User: My target is a DinB family protein from Alphaproteobacteria, and my binder is a nanobody, numbered sequentially along its chain.

Target: MKAYMRMMAGYNHWANTRLLEDCTGLSDEEYHRNLAAYYRSIHGTLDHLLLADMIWLVRLYGEGEAFDTFDMTLTEDLASLKAERDILDARLIAYIDQVTEGELLQPIRYRTILNPVVIQQPIGAALVHVFNHQTHHRGQVHAFLTMLGRKPRALDLIHFQRESGLGMAA

Starting binder: QVQLVESGGGLVQPGGSLRLSCAASGFTFSDHWMTWVRQAPGKGPEWIAVIFRSGKSYRTDSTKGRFTISRDNAKNTLYLQMTSLKPEDTALYYCAKLIPGSFVIDYRGPGTQVTVSS

Modelled complex:
């Protein structure tokens, strides 16, 4: 289980790096343009994804006093979003590097300012959701780029596997 | 070593104003999200406002827009401007540094007491 989680964390950072680089050609107007998407724009979709992952990582680490709820826009431009995305991706990789196979079967345990004990689904299942949710929204942004006349790079997991060797036979 | 030192608290009448300051040292202040939290006697802590390294900020609804968080990165100082103070605002107010890229309190100061009483 852990080996596949490492592969997915590496893929996640690889895919985010590629997608955000392919967004650098956008004007500020295009980045924020309301495309009638679920989160309105490329910006709205990427910022939602950032917030969701930060909330999940709080739960996964389970250390310290977390906020109970958080409903806000974290970043206003691509540069600030990329900076926060890089920090978050590095924290996710570091978390998975230290997690054990046994811990992946255990429930999420964390503390908030208002709730001293919160228990949720197994850590491994939550990580599957995190990576699936990332792929879902990256796919939306990839499509938005093509609709705006851009040619974003392919984000297929198999490309990462071949380049990195992760998820390949030993 | 991280240090956070709050000041500006005190006794104030209802409807009054106070400006709290938080002097930060031992870390790169401009790289961190900062927050104000309060704790009334016999109650759990309540976050009031958060400010990102961009200067963008958010505040809890419970203060009804009466409190404003700000930062001066050149002075390594966090501020909380409080207006229209009410007896229910009586609490220990402390600033806190968040874990990078997280909504988790990393370090908190000892706090400054605000007492709103007629």

What is the site like?

Model: The target's helices and loops present hydrophobic M54, V58, F67, M72 and L74 alongside charged E63, E65, E76, E84 and R91. The structures here are computed, so every effect on binding is a prediction rather than a measurement.

User: Take W to Y at position 33 and F to L at position 103. Binder W33, in CDR1, touches target M54 and E84; F103, in CDR3, meets target L51, M54, F67, F70 and L74. True or false: this variant binds less tightly than the start.

Model: True, it is predicted to bind less tightly. No reliable pose emerges to show which replacement matters.

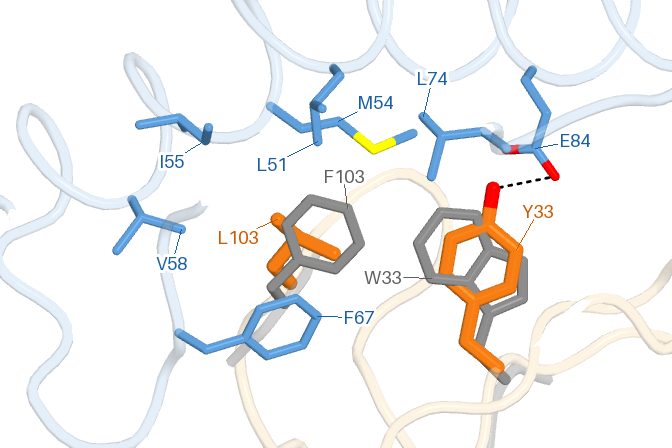
Replacements at 33 and 103 near target M54, F67 and E84, with old side chains gray, new ones orange and target residues blue. Here and below, any dashes link polar atoms that lie close in one sampled model; some don't hold up in repeat predictions, and the text doesn't count them.

User: Predict how R to Y at position 53 with F to W at position 103 affects complex formation. R53, in CDR2, forms a salt bridge with target E84; F103 occupies that hydrophobic patch.

Model: Complex formation is predicted to be disfavoured. The geometry is uncertain; lost charge or added bulk could contribute.

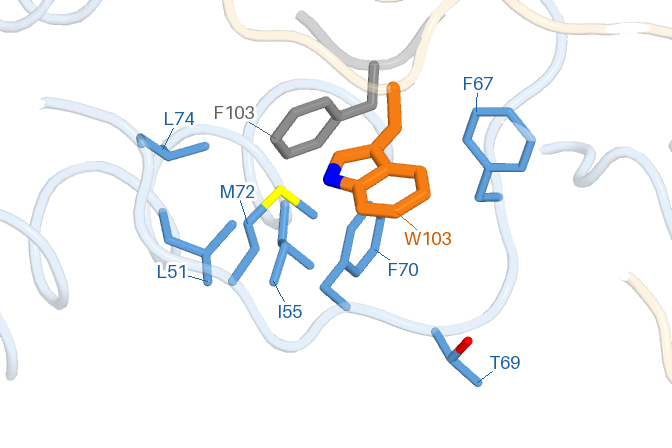
F to W at position 103, near target L51, F67 and L74.

User: Consider R to L at position 53, the E84 partner, and S to R at position 102, which grazes target V58 and R91. Which binds more tightly, variant or start?

Model: The start, by prediction. The variant has no dependable pose, so contacts cannot explain why.

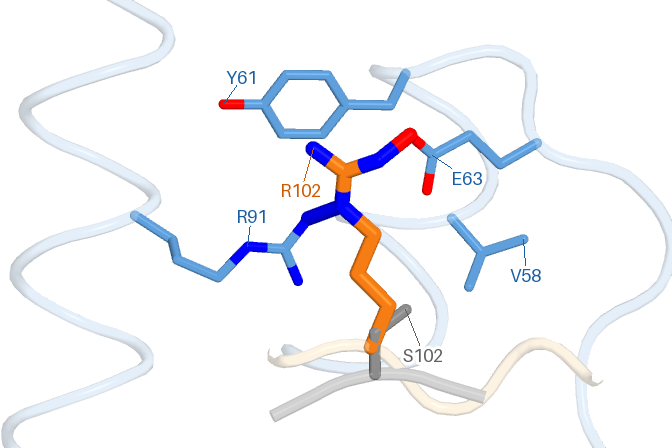
S to R at position 102, near target V58, E63 and R91.

User: The backbone of CDR3's G101 hydrogen-bonds to target R91. What does G to D at position 101 do to affinity?

Model: It lowers predicted affinity. Placement is unclear, but the loop may need glycine's small size or flexibility.

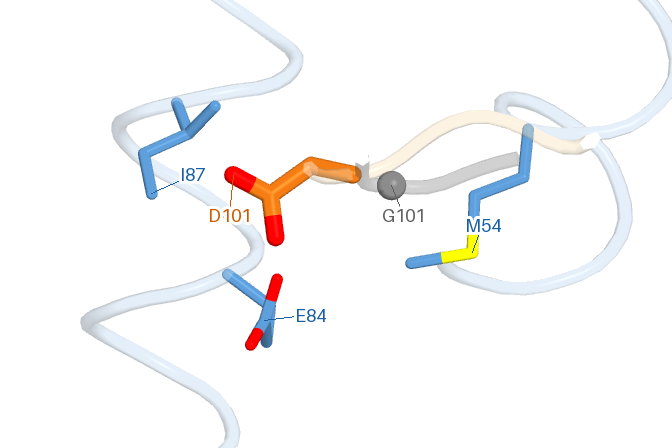
G to D at position 101, near target M54, E84 and I87.

User: Try Y to T at position 58 and I to K at position 99. CDR2's Y58 touches target M72 and T73, hydrogen-bonding to the latter's backbone; CDR3's I99 brushes target R91. Is this a stronger binder?

Model: No, it is predicted to be weaker. Its pose is unresolved, though losing the aromatic ring may cost packing.

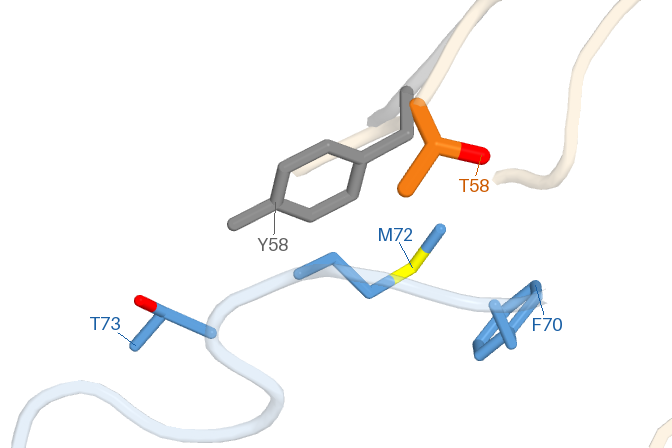
Y to T at position 58, overlaid on the earlier pose near target M72 and T73.

User: Does F to L at position 103 alone, in the patch around target F67, bring stronger binding?

Model: Yes, stronger binding is predicted, making this the current lead. Leucine keeps contact with target M54 and F67, including the backbone hydrogen bond to F67, while binder Y58 switches its hydrogen bond to target D71. The smaller side chain may fit more comfortably. This also implicates tyrosine at 33 in the earlier pair's loss.

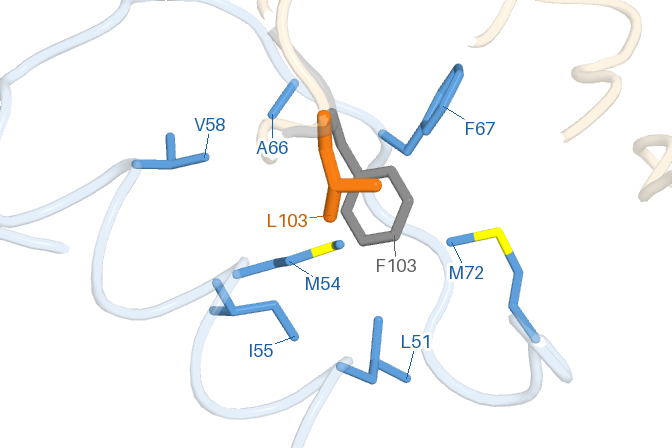
F to L at position 103, near target M54, F67 and M72.

User: Take W to H at position 33 and V to A at position 104. W33 touches target M54 and L74 and hydrogen-bonds to E84; CDR3's V104 touches target V58, E63 and A66. True or false: this binds less tightly than the current lead.

Model: False; it is predicted to bind more tightly, and both replacements carry forward. H33 only grazes target M54 and E84, A104 rests against E63, and binder S54 gains a hydrogen bond to target L74's backbone. Smaller residues may let the loops settle better, but neither earns separate credit.

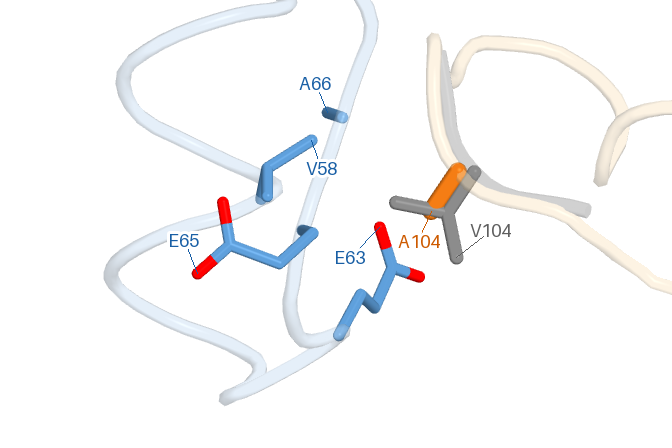
V to A at position 104, near target V58, E63 and A66.

User: Predict the effect of K to F at position 56 with L to F at position 103. CDR2's K56 touches target T73 and pairs with E76; L103 contacts target M54, F67 and M72.

Model: Complex formation is predicted to be strongly disfavoured, with no trustworthy pose. Restoring phenylalanine reverses an earlier gain, and F56 presumably deprives E76 of a polar partner.

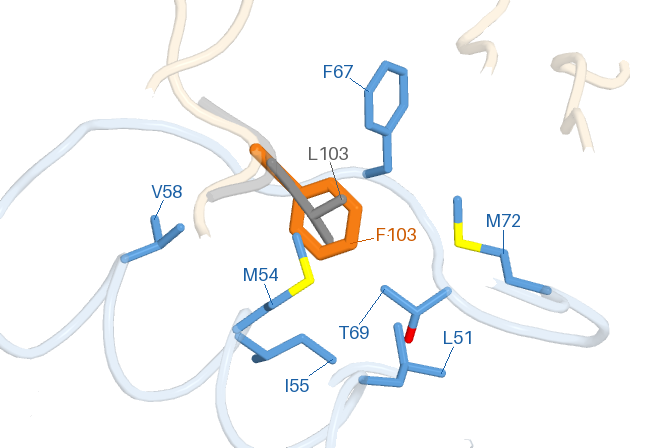
L to F at position 103, near target M54, F67 and M72.

User: Consider F to M at position 52 and Y to Q at position 58. In CDR2, F52 covers target M72 and L74, and Y58 covers D71, M72 and T73. Which binds more tightly, variant or current lead?

Model: The current lead is expected to. M52 retains only target L74, Q58 only M72, and the salt bridge to E76 disappears. Aromatic rings probably cover this loop better than flexible chains.

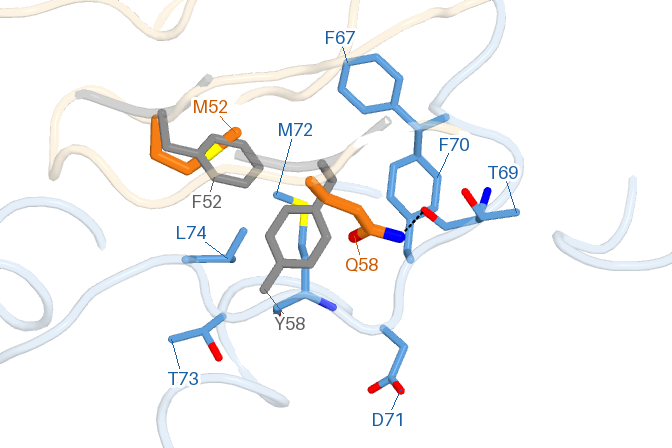
Replacements at 52 and 58, near target M72, T73 and L74.

User: Binder S54, in CDR2, hydrogen-bonds to target L74's backbone. What does S to R at position 54 do to affinity?

Model: It sharply lowers predicted affinity. Arginine lies against target S80 and loses the hydrogen bond, probably being too long to mimic serine.

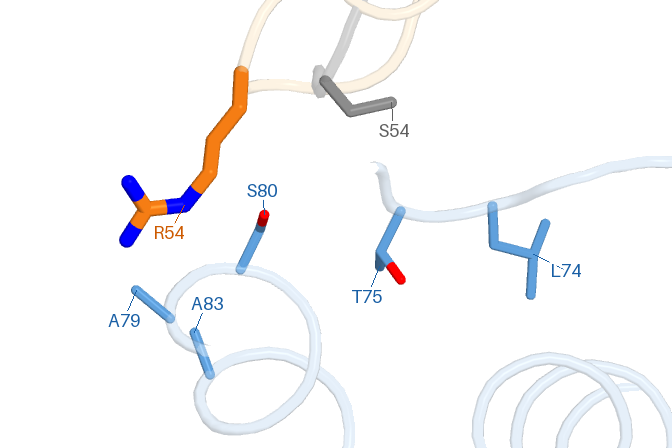
S to R at position 54, near target L74, T75 and S80.

User: Try I to P at position 99 and A to V at position 104, where both existing residues touch target E63. Is this variant stronger?

Model: No, it is predicted to be far weaker. No clear pose results; proline might distort CDR3, or valine might crowd it.

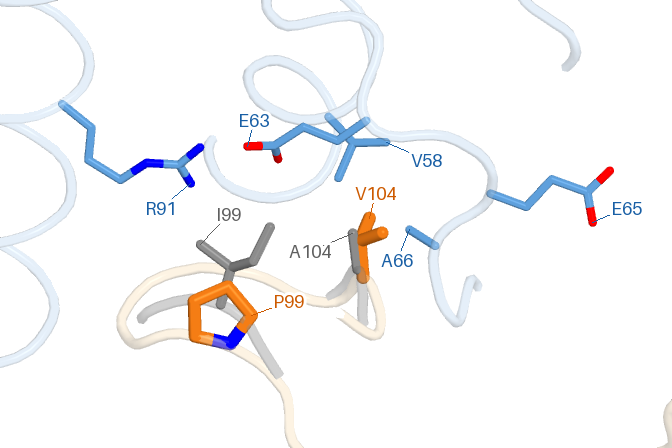
Replacements at 99 and 104, near target V58, E63 and R91.

User: Binder H33 skims target M54 and E84, and S54 bonds to target L74. Does H to F at position 33 with S to G at position 54 strengthen binding?

Model: No, predicted binding weakens. F33 packs against M54 and E84, but G54 makes no lasting contact. The added packing apparently cannot offset the lost hydrogen bond.

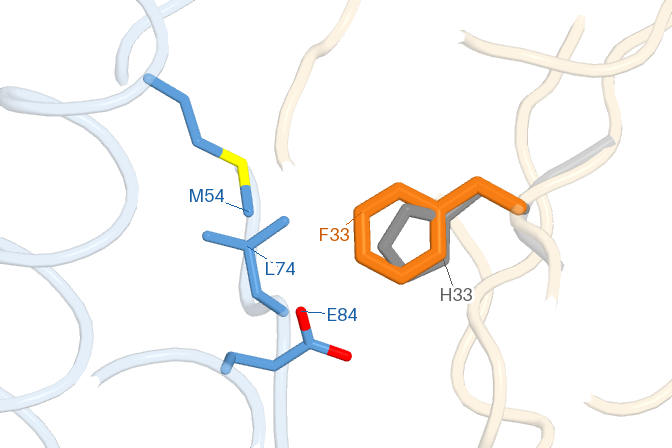
H to F at position 33, near target M54, L74 and E84.

User: Take R to I at position 53 and A to E at position 104, which currently contact target E84 and E63 respectively. True or false: this binds less tightly.

Model: True, far less tightly in the prediction. The pose is uncertain, but removing a salt bridge and placing an acid beside E63 could both hurt.

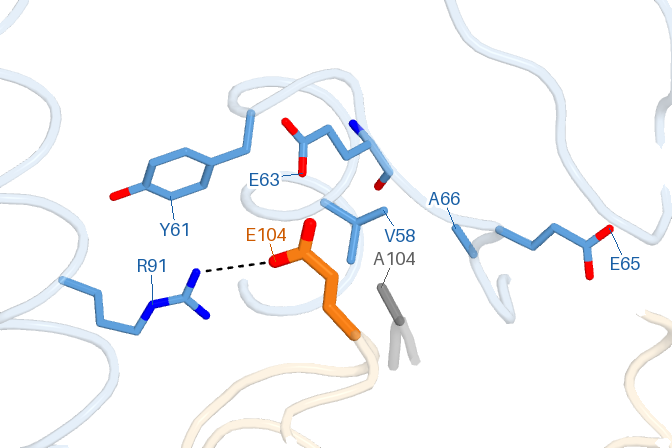
A to E at position 104, near target E63, E65 and R91.

User: Predict the outcome of V to A at position 50 with K to S at position 56. CDR2's V50 touches target F67; K56 meets target T73 and forms a salt bridge with E76.

Model: Complex formation is predicted to be favoured, and this becomes the current lead. A50 still touches F67, and S56 hydrogen-bonds to E76. Binder W47 gains contact with target E65, and Y58 with F67. Shorter side chains may allow a closer approach, though their contributions are not separated.

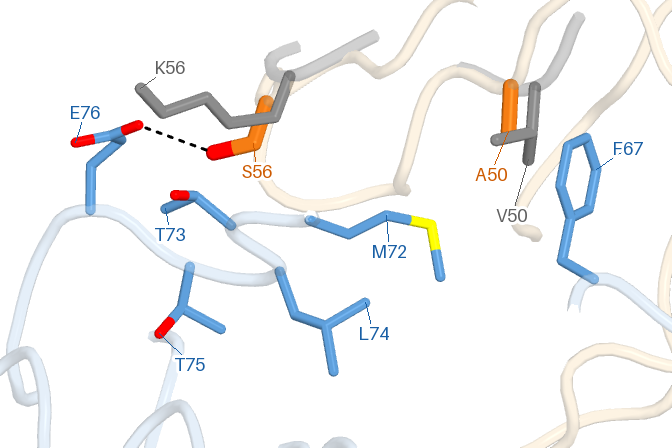
Replacements at 50 and 56, near target F67, T73 and E76.

User: Consider R to K at position 53 and I to T at position 99, now contacting target E84 and E63 respectively. Which binds more tightly, variant or current lead?

Model: The current lead, by a wide predicted margin. The variant lacks a convincing pose. Lysine keeps the charge but may miss arginine's geometry, while threonine may lose packing.

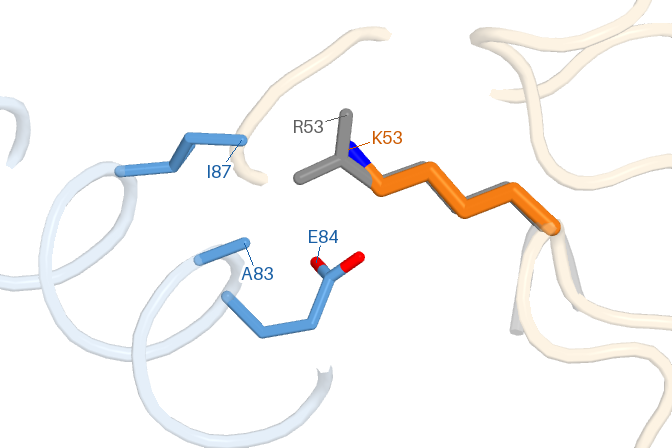
R to K at position 53, overlaid on the earlier pose near target A83, E84 and I87.

User: Which design is best overall?

Model: The one carrying H33, A50, S56, L103 and A104, predicted to bind far better than the start, with a confidently modelled interface.

Final binder: QVQLVESGGGLVQPGGSLRLSCAASGFTFSDHHMTWVRQAPGKGPEWIAAIFRSGSSYRTDSTKGRFTISRDNAKNTLYLQMTSLKPEDTALYYCAKLIPGSLAIDYRGPGTQVTVSS

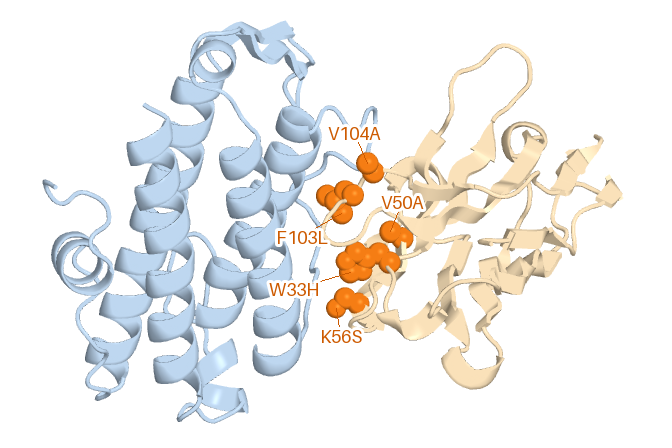
The final complex, with target pale blue, binder pale orange and changed side chains as orange spheres.

User: What does this target want from a binder?

Model: The predictions favour leucine over phenylalanine at 103, against target M54, F67 and M72, with aromatic F52 and Y58 covering the loop around target M72 and framework W47 against F67. Around that core, they favour binder R53 pairing with target E84, serines at 54 and 56 bonding to target L74 and E76, and G101 offering its backbone to target R91. Histidine at 33, alanines at 50 and 104, and isoleucine at 99 complete the preferred set.

They argue against aspartate at 101 and arginine at 54. Less certainly, because the evidence comes from paired replacements, they also discourage replacing R53 or I99, removing the CDR2 aromatics, or putting bulk or negative charge at 104.